Researcher: The target is the tail terminator from Caudoviricetes.

Target sequence: MTEILLPDPAAARYLKDHLKINMAAKYPDLTYGLRLDGDWTPDAAPALVVFDDSGPVDSAMGGRLIRTRPTLRVVVWSDSLTLSGKIAAYALGQTLSRRAEGFSQILPGTGLLDARDTNNGGIMVSYTVRTRLRVTLVTEP

Starting minibinder sequence: SISEREAARIYRRLARRMSVEEATGHLLVIAGYFARSNPRASRRFARQARRLGRHLDPEGMELLAQSSVRRYADNPERLRRRLRAADRQARRSQ

Predicted complex (target, then binder):
């Protein structure tokens, strides 16, 4: 039996779930995902999406311990800069101020950036955080 | 246009597949649609939303209520698109 310490590959999902739990009471109409729905338009409910932009990988113990430090990017779409901005700002606060499951560390990345989405319509506001994932023990049979 | 009865029927179908927070949000969307054309219906949907969403943040509820009037009042086509999108999303979550 070989024990290997590996990062959990679901960093974006952990942050998405954390945000859903902590934001639903404030933004009851907000949707959460790991990709923007292909038929999303500005007429739809606001959408929050978490992307894993990857990051450095470290190896130790002869390859028996693998750690990653992914940058996660949170993007909010809606039909207005004001709404997208308010949701994104609140999400950033929830990302940095509350313990998220699955991470050993979450540090600020960028502040809030806004852009028009010429593809889907609407206004995007985004931020990033730099993370370190908690490793888990994997036992090979 | 969308009648109050039709809106209630659509809402009941959606609400079966949604969290209390999401269901509350859609009541405020529908209230926004009626805000100018049928203020009594708008108030009935808004009252139902306040009862269902008593645990929700009042500021977030008010923001959604105000934006819903701006977005959907007197625009049945936009409301239908919004409700169809909500239905598709609810089906994917199951």
């Amino acid at each position: 039996m070989t024990e290997i310490l590996l990062p959990d590959p679901a960093a974006a999902r952990y942050l998405k779930d954390h945000l859903k739990i902590n934001m639903a009471a404030k933004y009851p109409d907000l949707t959460y995902g790991l990709r923007l729905d292909g038929d999303w338009t500005p007429d739809a409910a606001p959408a929050l999406v978490v992307f894993d932009d990857s990051g450095p990988v470290d190896s130790a113990m002869g390859g028996r311990l693998i750690r990653t430090r992914p940058t996660l990017r949170v993007v909010v779409w809606s039909d207005s800069l004001t709404l997208s901005g308010k949701i994104a700002a609140y999400a950033l606060g929830q990302t940095l101020s509350r313990r998220a499951e699955g991470f050993s560390q979450i540090l600020p990345g960028t502040g809030l950036l806004d852009a028009r989405d010429t593809n889907n319509g609407g206004i995007m506001v985004s931020y990033t955080v730099r993370t370190r994932l908690r490793v888990t023990l994997v036992t090979e049979p | 246009s969308i009648s109050e009865r039709e809106a209630a029927r659509i809402y009941r179908r959606l609400a079966r597949r949604m969290s209390v927070e999401e269901a509350t949000g859609h009541l405020l969307v529908i209230a926004g649609y009626f805000a100018r054309s049928n203020p009594r219906a708008s108030r009935r949907f808004a009252r139902q939303a306040r009862r269902l969403g008593r645990h929700l943040d009042p500021e977030g509820m008010e923001l959604l209520a105000q934006s819903s009037v701006r977005r959907y009042a007197d625009n049945p086509e936009r409301l239908r698109r919004r409700l169809r999108a909500a239905d598709r999303q609810a089906r994917r979550s199951q």

Modeller: All structures and outcomes here are computed predictions, with nothing measured by experiment.

Researcher: The first trial is Tyr72Phe, in the binder's helix 4. How does it fare?

Modeller: It ranks better than the starting design. The tyrosine makes a hydrogen bond to the backbone of target Asp43, whereas phenylalanine, lacking the hydroxyl, only grazes that loop residue. Losing a hydrogen bond does not explain a gain, so the contacts leave the reason open. This variant becomes the parent, the best design so far, on which further swaps are made.

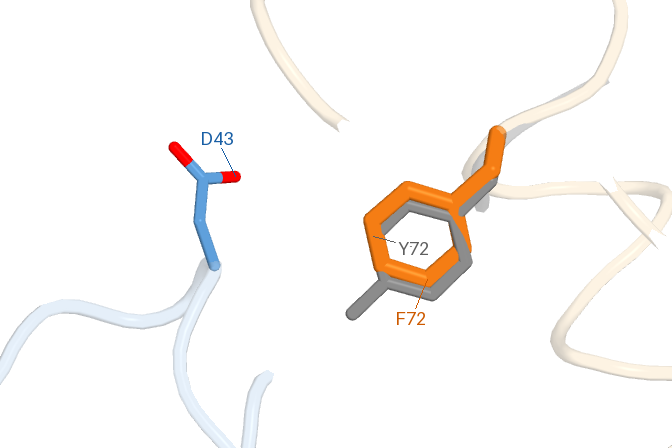
Binder swap Tyr72Phe beside target Asp43, with the old side chain in gray, the new one in orange and the target in blue. In every panel, a dashed line is a polar contact in that particular model; the description keeps to bonds found in a majority of the models.

Researcher: What about Glu21Arg + Leu63Val, in binder helices 2 and 4?

Modeller: The pair comes out behind in the prediction, and the parent stays. Glu21 rests against target Ala24 and Pro28, but arginine keeps only Ala24. Leu63 brushes target Tyr27, Leu83 and Lys86, while the shorter valine has no consistent partner. Binder Glu22 also loses its backbone hydrogen bond to target Pro28, although binder Leu64 gains contact with that proline. The rearrangement around Pro28 may be the cost, but neither swap can be blamed alone.

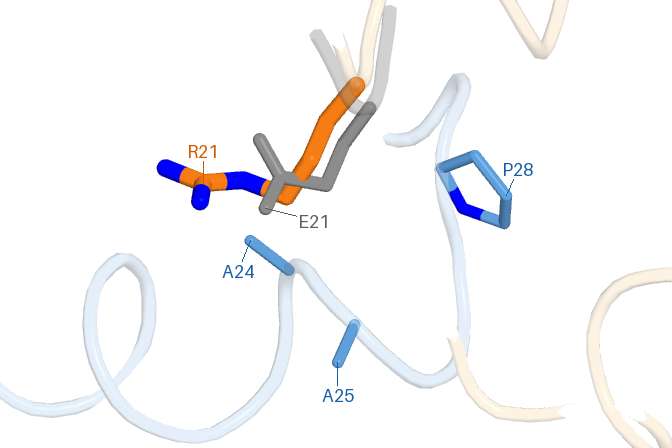
Binder swap Glu21Arg with target Ala24, Ala25 and Pro28.

Researcher: How does Arg71Glu, in helix 4, compare?

Modeller: It ranks far lower and is dropped. In the parent, Arg71 lies against target Asp79, forms a salt bridge with it and hydrogen-bonds to the backbone of target Pro42. With glutamate, the binder cannot be placed reliably on the target. Putting a negative charge beside an aspartate plausibly turns attraction into repulsion.

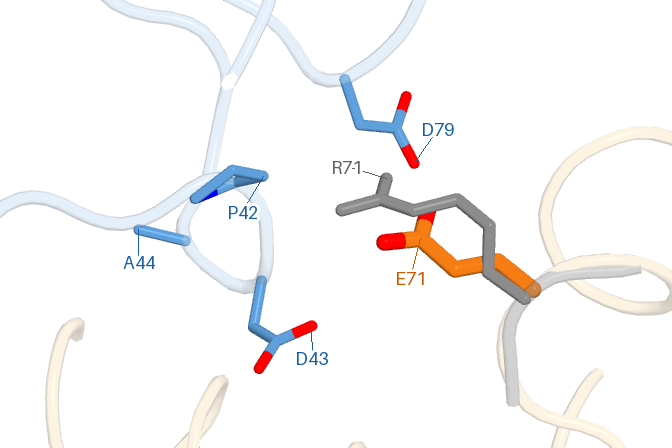
Binder swap Arg71Glu, laid onto the parent's pose, with target Pro42, Asp43, Ala44 and Asp79.

Researcher: And Arg82Lys, in helix 5?

Modeller: The modelled interface deteriorates sharply, so arginine stays. Binder Arg82 pairs with target Asp29 and sits against Ala44 and Ala45, linking two loop segments of the target. The lysine variant has no trustworthy bound arrangement. Since lysine keeps the positive charge, the position probably also depends on arginine's reach or its flat guanidinium group, which can donate hydrogen bonds in several directions.

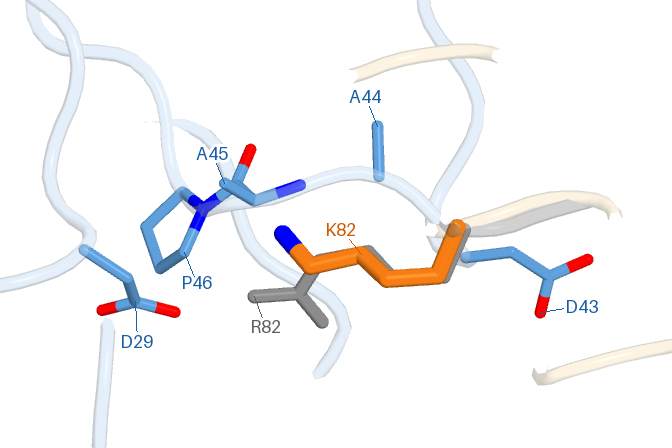
Binder swap Arg82Lys, overlaid on the parent's pose, with target Asp29, Ala44 and Ala45 among the residues drawn.

Researcher: What happens with Glu22Asp + Glu59Lys, in helices 2 and 4?

Modeller: Together they rank far worse, and neither is kept. The parent's Glu22 makes a backbone-to-backbone hydrogen bond with target Pro28, and its Glu59 forms a salt bridge with target Lys26. The variant's placement is too uncertain to read contacts from. One lysine facing another is a likely problem, though shortening residue 22 could also contribute.

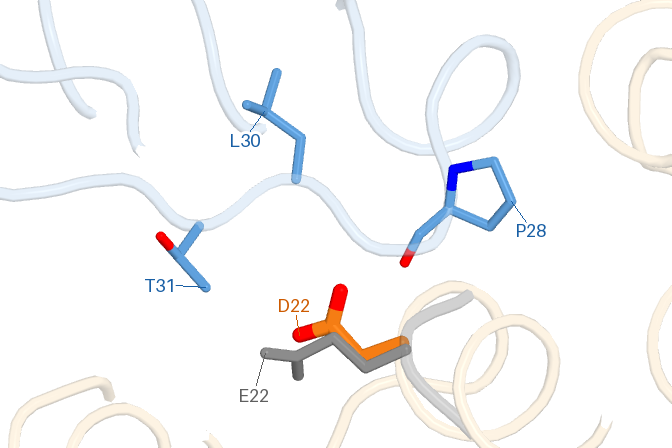
Binder swap Glu22Asp with target Pro28, Leu30 and Thr31.

Researcher: What does Phe72Lys do in helix 4?

Modeller: It is expected to hurt badly, and phenylalanine remains. Phe72 makes only glancing contact with target Asp43, yet lysine leaves no convincing complex, even with that acid nearby. So slight a contact does not account for the result. Tyrosine and phenylalanine both support a modelled complex, so perhaps the ring helps hold the binder's own helices in position.

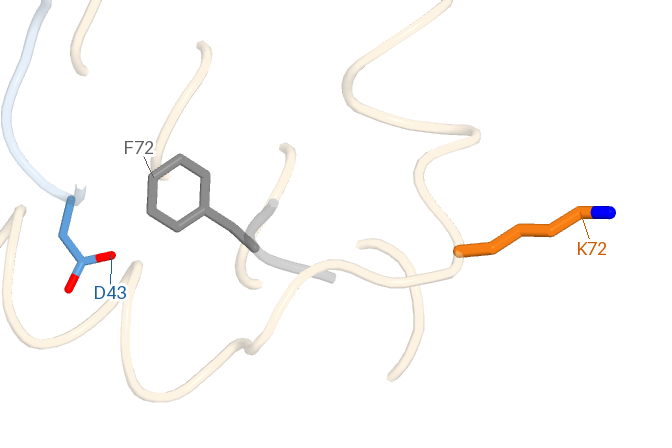
Binder swap Phe72Lys, set on the parent's pose, beside target Asp43.

Researcher: And Gly60Glu, in the same helix?

Modeller: That falls far behind the parent in the prediction and is set aside. Binder Gly60 just meets target Lys26. Glutamate could in principle pair with that lysine, but no dependable complex emerges. I infer that there is too little room for it, since glycine allows a close approach that a long side chain could block.

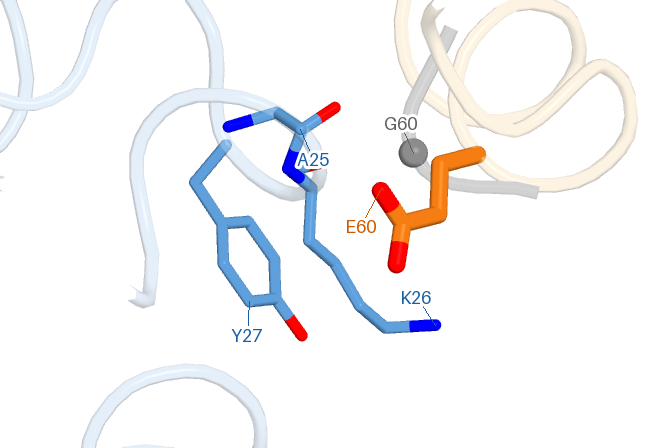
Binder swap Gly60Glu, laid onto the parent's pose, with target Ala25, Lys26 and Tyr27.

Researcher: How does Glu21Asp, in helix 2, turn out?

Modeller: It ranks much lower, leaving the parent unchanged. Glutamate lies against target Ala24 and Pro28, while the aspartate variant has no clear position on the target. The charge is the same, but the side chain is one methylene shorter. That may take away nonpolar surface and bring the carboxylate too close to these nonpolar partners.

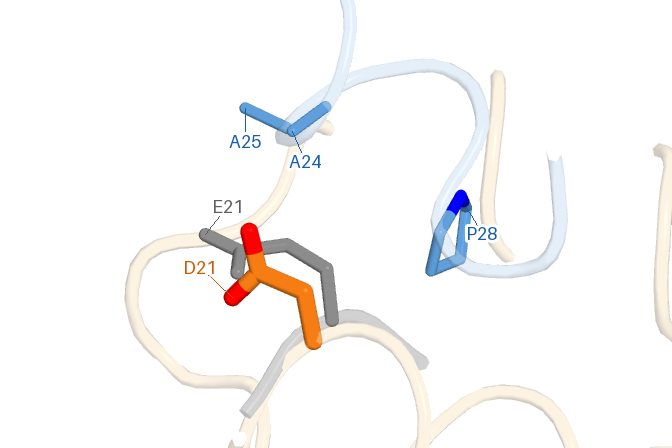
Binder swap Glu21Asp with target Ala24, Ala25 and Pro28.

Researcher: Where does Arg71Leu, in helix 4, rank?

Modeller: It ranks far worse than the parent and is dropped. Leucine can supply neither Arg71's salt bridge to target Asp79 nor its hydrogen bond to the backbone of target Pro42, and no reliable complex is predicted. Since a neutral residue also fares badly here, repulsion alone is unlikely to explain the glutamate result.

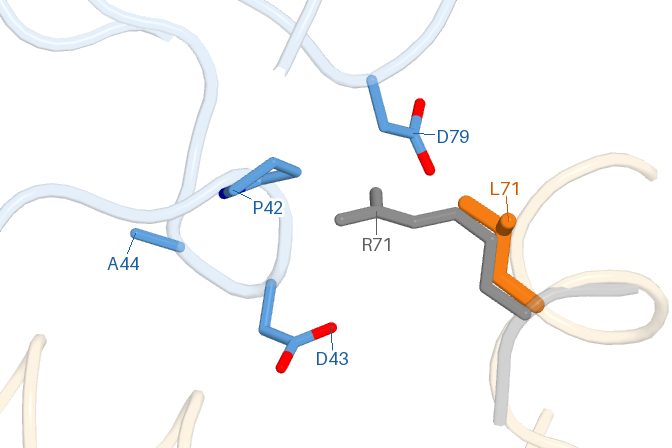
Binder swap Arg71Leu, overlaid on the parent's pose, with target Pro42, Asp43, Ala44 and Asp79.

Researcher: What about Glu21Ala + Ala85Ser, in helices 2 and 5?

Modeller: The modelled interface improves, and both swaps join Phe72 in the parent. The partners stay the same: binder Ala21 still contacts target Ala24 and Pro28, and binder Ser85 rests on target Ala44 as alanine did. A small nonpolar residue may suit the patch facing position 21 better than a charged one, which would fit the aspartate and arginine trials. The swaps come together, however, so the credit cannot be divided.

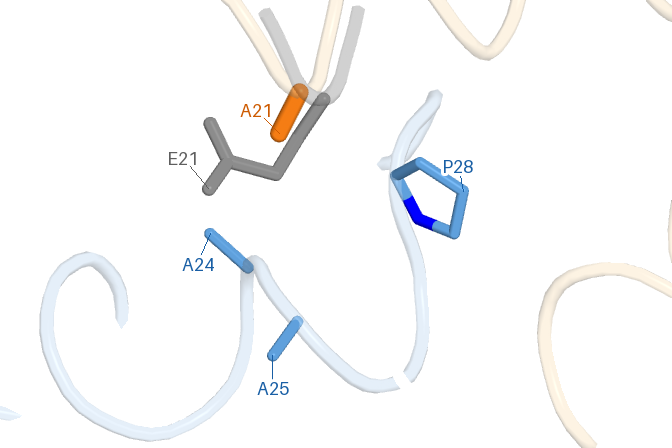
Binder swap Glu21Ala with target Ala24, Ala25 and Pro28.

Researcher: How does Arg92His, in helix 5, fare?

Modeller: It ranks worse and is not carried forward. Binder Arg92 lies against target Asp37 and forms salt bridges with both Asp37 and Asp39, while histidine makes no lasting contact with the target. Being shorter and mostly uncharged at neutral pH, histidine probably cannot engage this acidic loop.

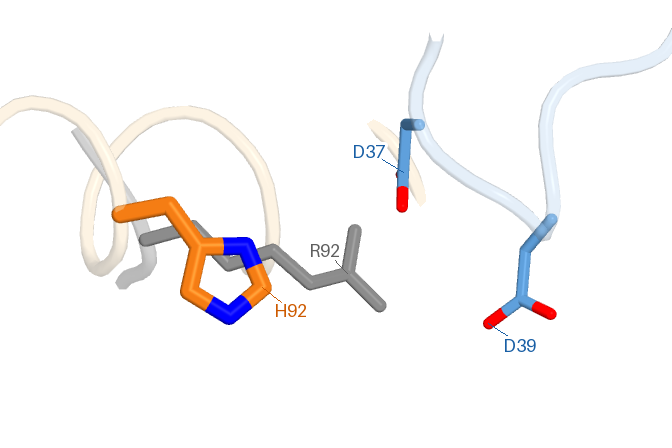
Binder swap Arg92His with target Asp37 and Asp39.

Researcher: What does Leu63Glu do in helix 4?

Modeller: It comes out ahead in the prediction and becomes the new parent. Leucine only skims target Tyr27 and Leu83, whereas glutamate forms a salt bridge with Lys86 on a target helix. Trading marginal nonpolar contact for a charge pair is the likely gain, something the earlier valine could not offer.

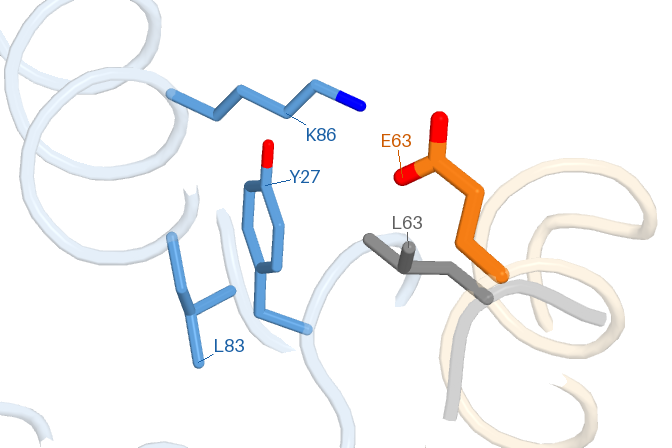
Binder swap Leu63Glu with target Tyr27, Leu83 and Lys86.

Researcher: And Gly25Leu + Leu64Asn, in helices 2 and 4?

Modeller: They rank far lower, so the parent stands. Binder Gly25 lightly touches target Pro28 and Asp29, and binder Leu64 sits against that same aspartate. The variant finds no well-defined placement. Leucine may crowd the space glycine leaves, and asparagine may give up useful packing, but this trial cannot separate the two.

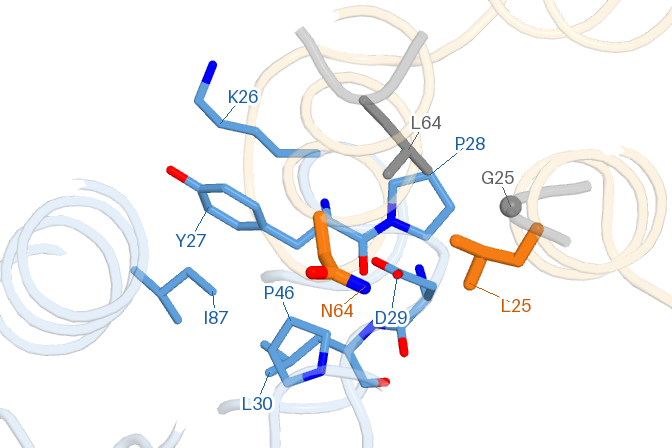
Binder swaps Gly25Leu + Leu64Asn, laid onto the parent's pose, with target Pro28, Asp29 and surrounding residues.

Researcher: How about Arg82Ile, in helix 5?

Modeller: It is expected to hurt greatly and is not kept. Arginine's salt bridge to target Asp29 and packing against Ala44 and Ala45 give way to an uncertain complex. Lysine offers charge and isoleucine offers nonpolar bulk, and apparently neither is enough.

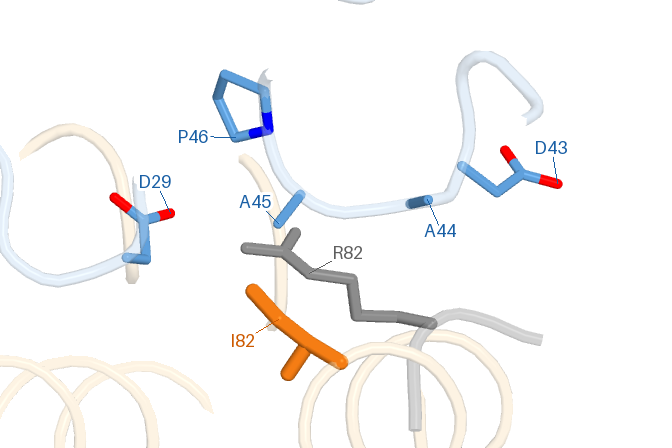
Binder swap Arg82Ile with target Asp29, Asp43, Ala44, Ala45 and Pro46.

Researcher: What does Gln89Lys do in that helix?

Modeller: It ranks about level with the parent, which keeps glutamine. Both residues rest on Thr31 in a target strand, and lysine adds a salt bridge to target Asp37. Binder Arg92 already pairs with that aspartate, which may be why another partner adds so little.

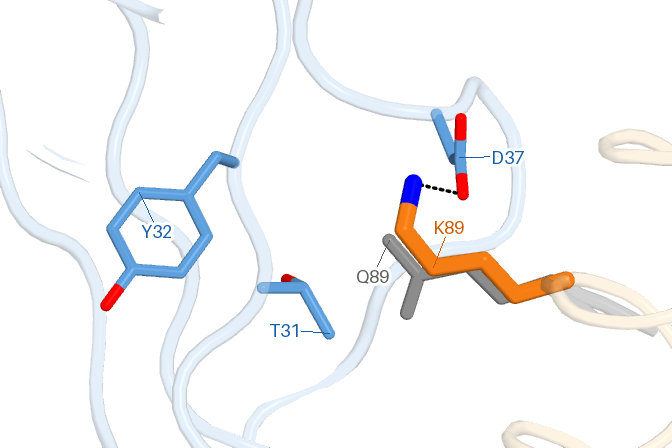
Binder swap Gln89Lys with target Thr31, Tyr32 and Asp37.

Researcher: And Ser85Thr, also in helix 5?

Modeller: The modelled interface deteriorates, and serine stays. Both side chains contact target Ala44, so the contacts do not explain the difference. Threonine's branch may fit less easily, or suit the helix less well, than serine or alanine.

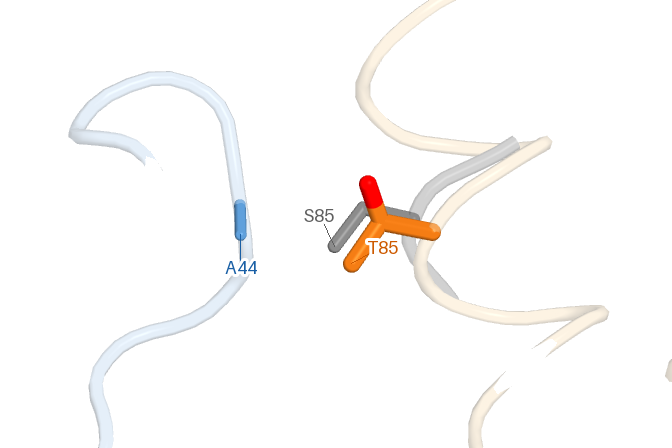
Binder swap Ser85Thr beside target Ala44.

Researcher: How does Arg71Pro, in helix 4, compare?

Modeller: It comes out far behind in the prediction and is discarded. The parent's arginine lies against target Asp79 and pairs with its charge, while the proline variant cannot be positioned with confidence. Proline may distort the helix, but loss of the arginine is what all the swaps here share.

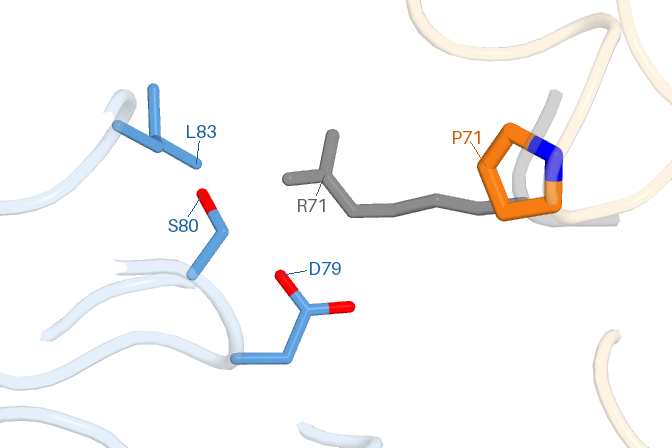
Binder swap Arg71Pro with target Asp79, Ser80 and Leu83.

Researcher: What about Arg82Val + Arg92Tyr, both in helix 5?

Modeller: The pair ranks much worse, and the parent is retained. It removes the arginines that bridge to target Asp29 and to target Asp37 and Asp39, and no credible bound arrangement remains. Earlier single swaps are unfavorable at both positions, so either could contribute.

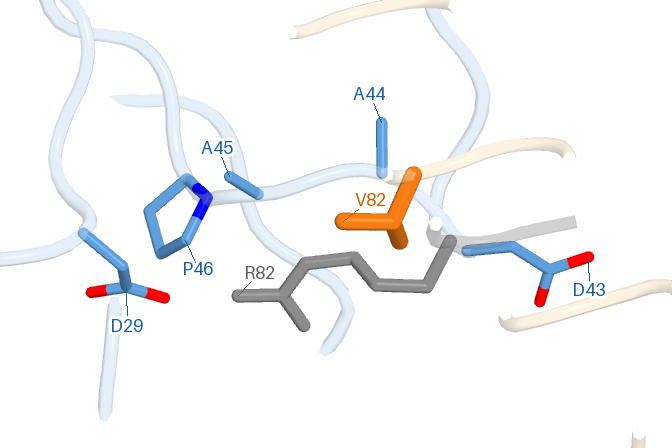
Binder swap Arg82Val with target Asp29, Asp43, Ala44, Ala45 and Pro46.

Researcher: Which design is best overall?

Modeller: The one carrying Glu21Ala + Leu63Glu + Tyr72Phe + Ala85Ser. It ranks far higher than the start, and its interface is predicted with confidence.

Final sequence: SISEREAARIYRRLARRMSVAEATGHLLVIAGYFARSNPRASRRFARQARRLGRHLDPEGMEELAQSSVRRFADNPERLRRRLRSADRQARRSQ

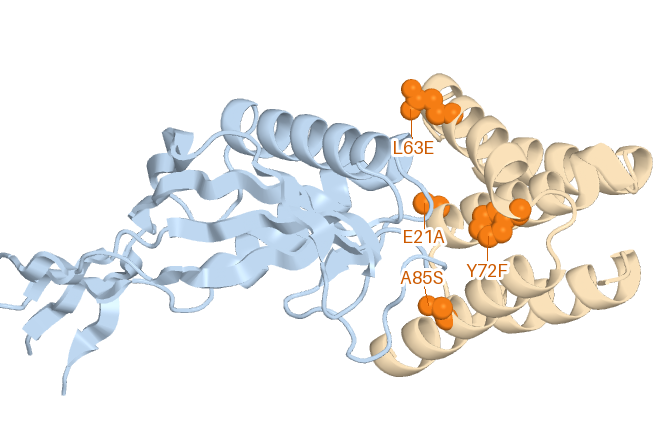
The final complex, with the target in pale blue, the binder in pale orange and side chains that differ from the start as orange spheres.

Researcher: What does this target want from a binder?

Modeller: The predictions favor arginines facing its acidic loops: binder Arg71 at target Asp79, Arg82 at Asp29, and Arg92 at Asp37 and Asp39. Binder Arg78, Arg81 and Arg88 add salt bridges, though no trial tests them. The target's helical lysines call for acids, with binder Asp57 and Glu59 at Lys26 and Glu63 at Lys86. Backbone hydrogen bonds from binder Glu22 and Asp57, with packing from Leu56 and Leu64, hold the target stretch from Ala25 to Asp29.

Elsewhere on the binder, the predictions favor phenylalanine at 72, glycine at 60 and, as a pair, alanine at 21 with serine at 85. They disfavor replacing Arg71, Arg82 or Arg92, and even mild-looking swaps such as lysine at 82, aspartate at 21 and threonine at 85.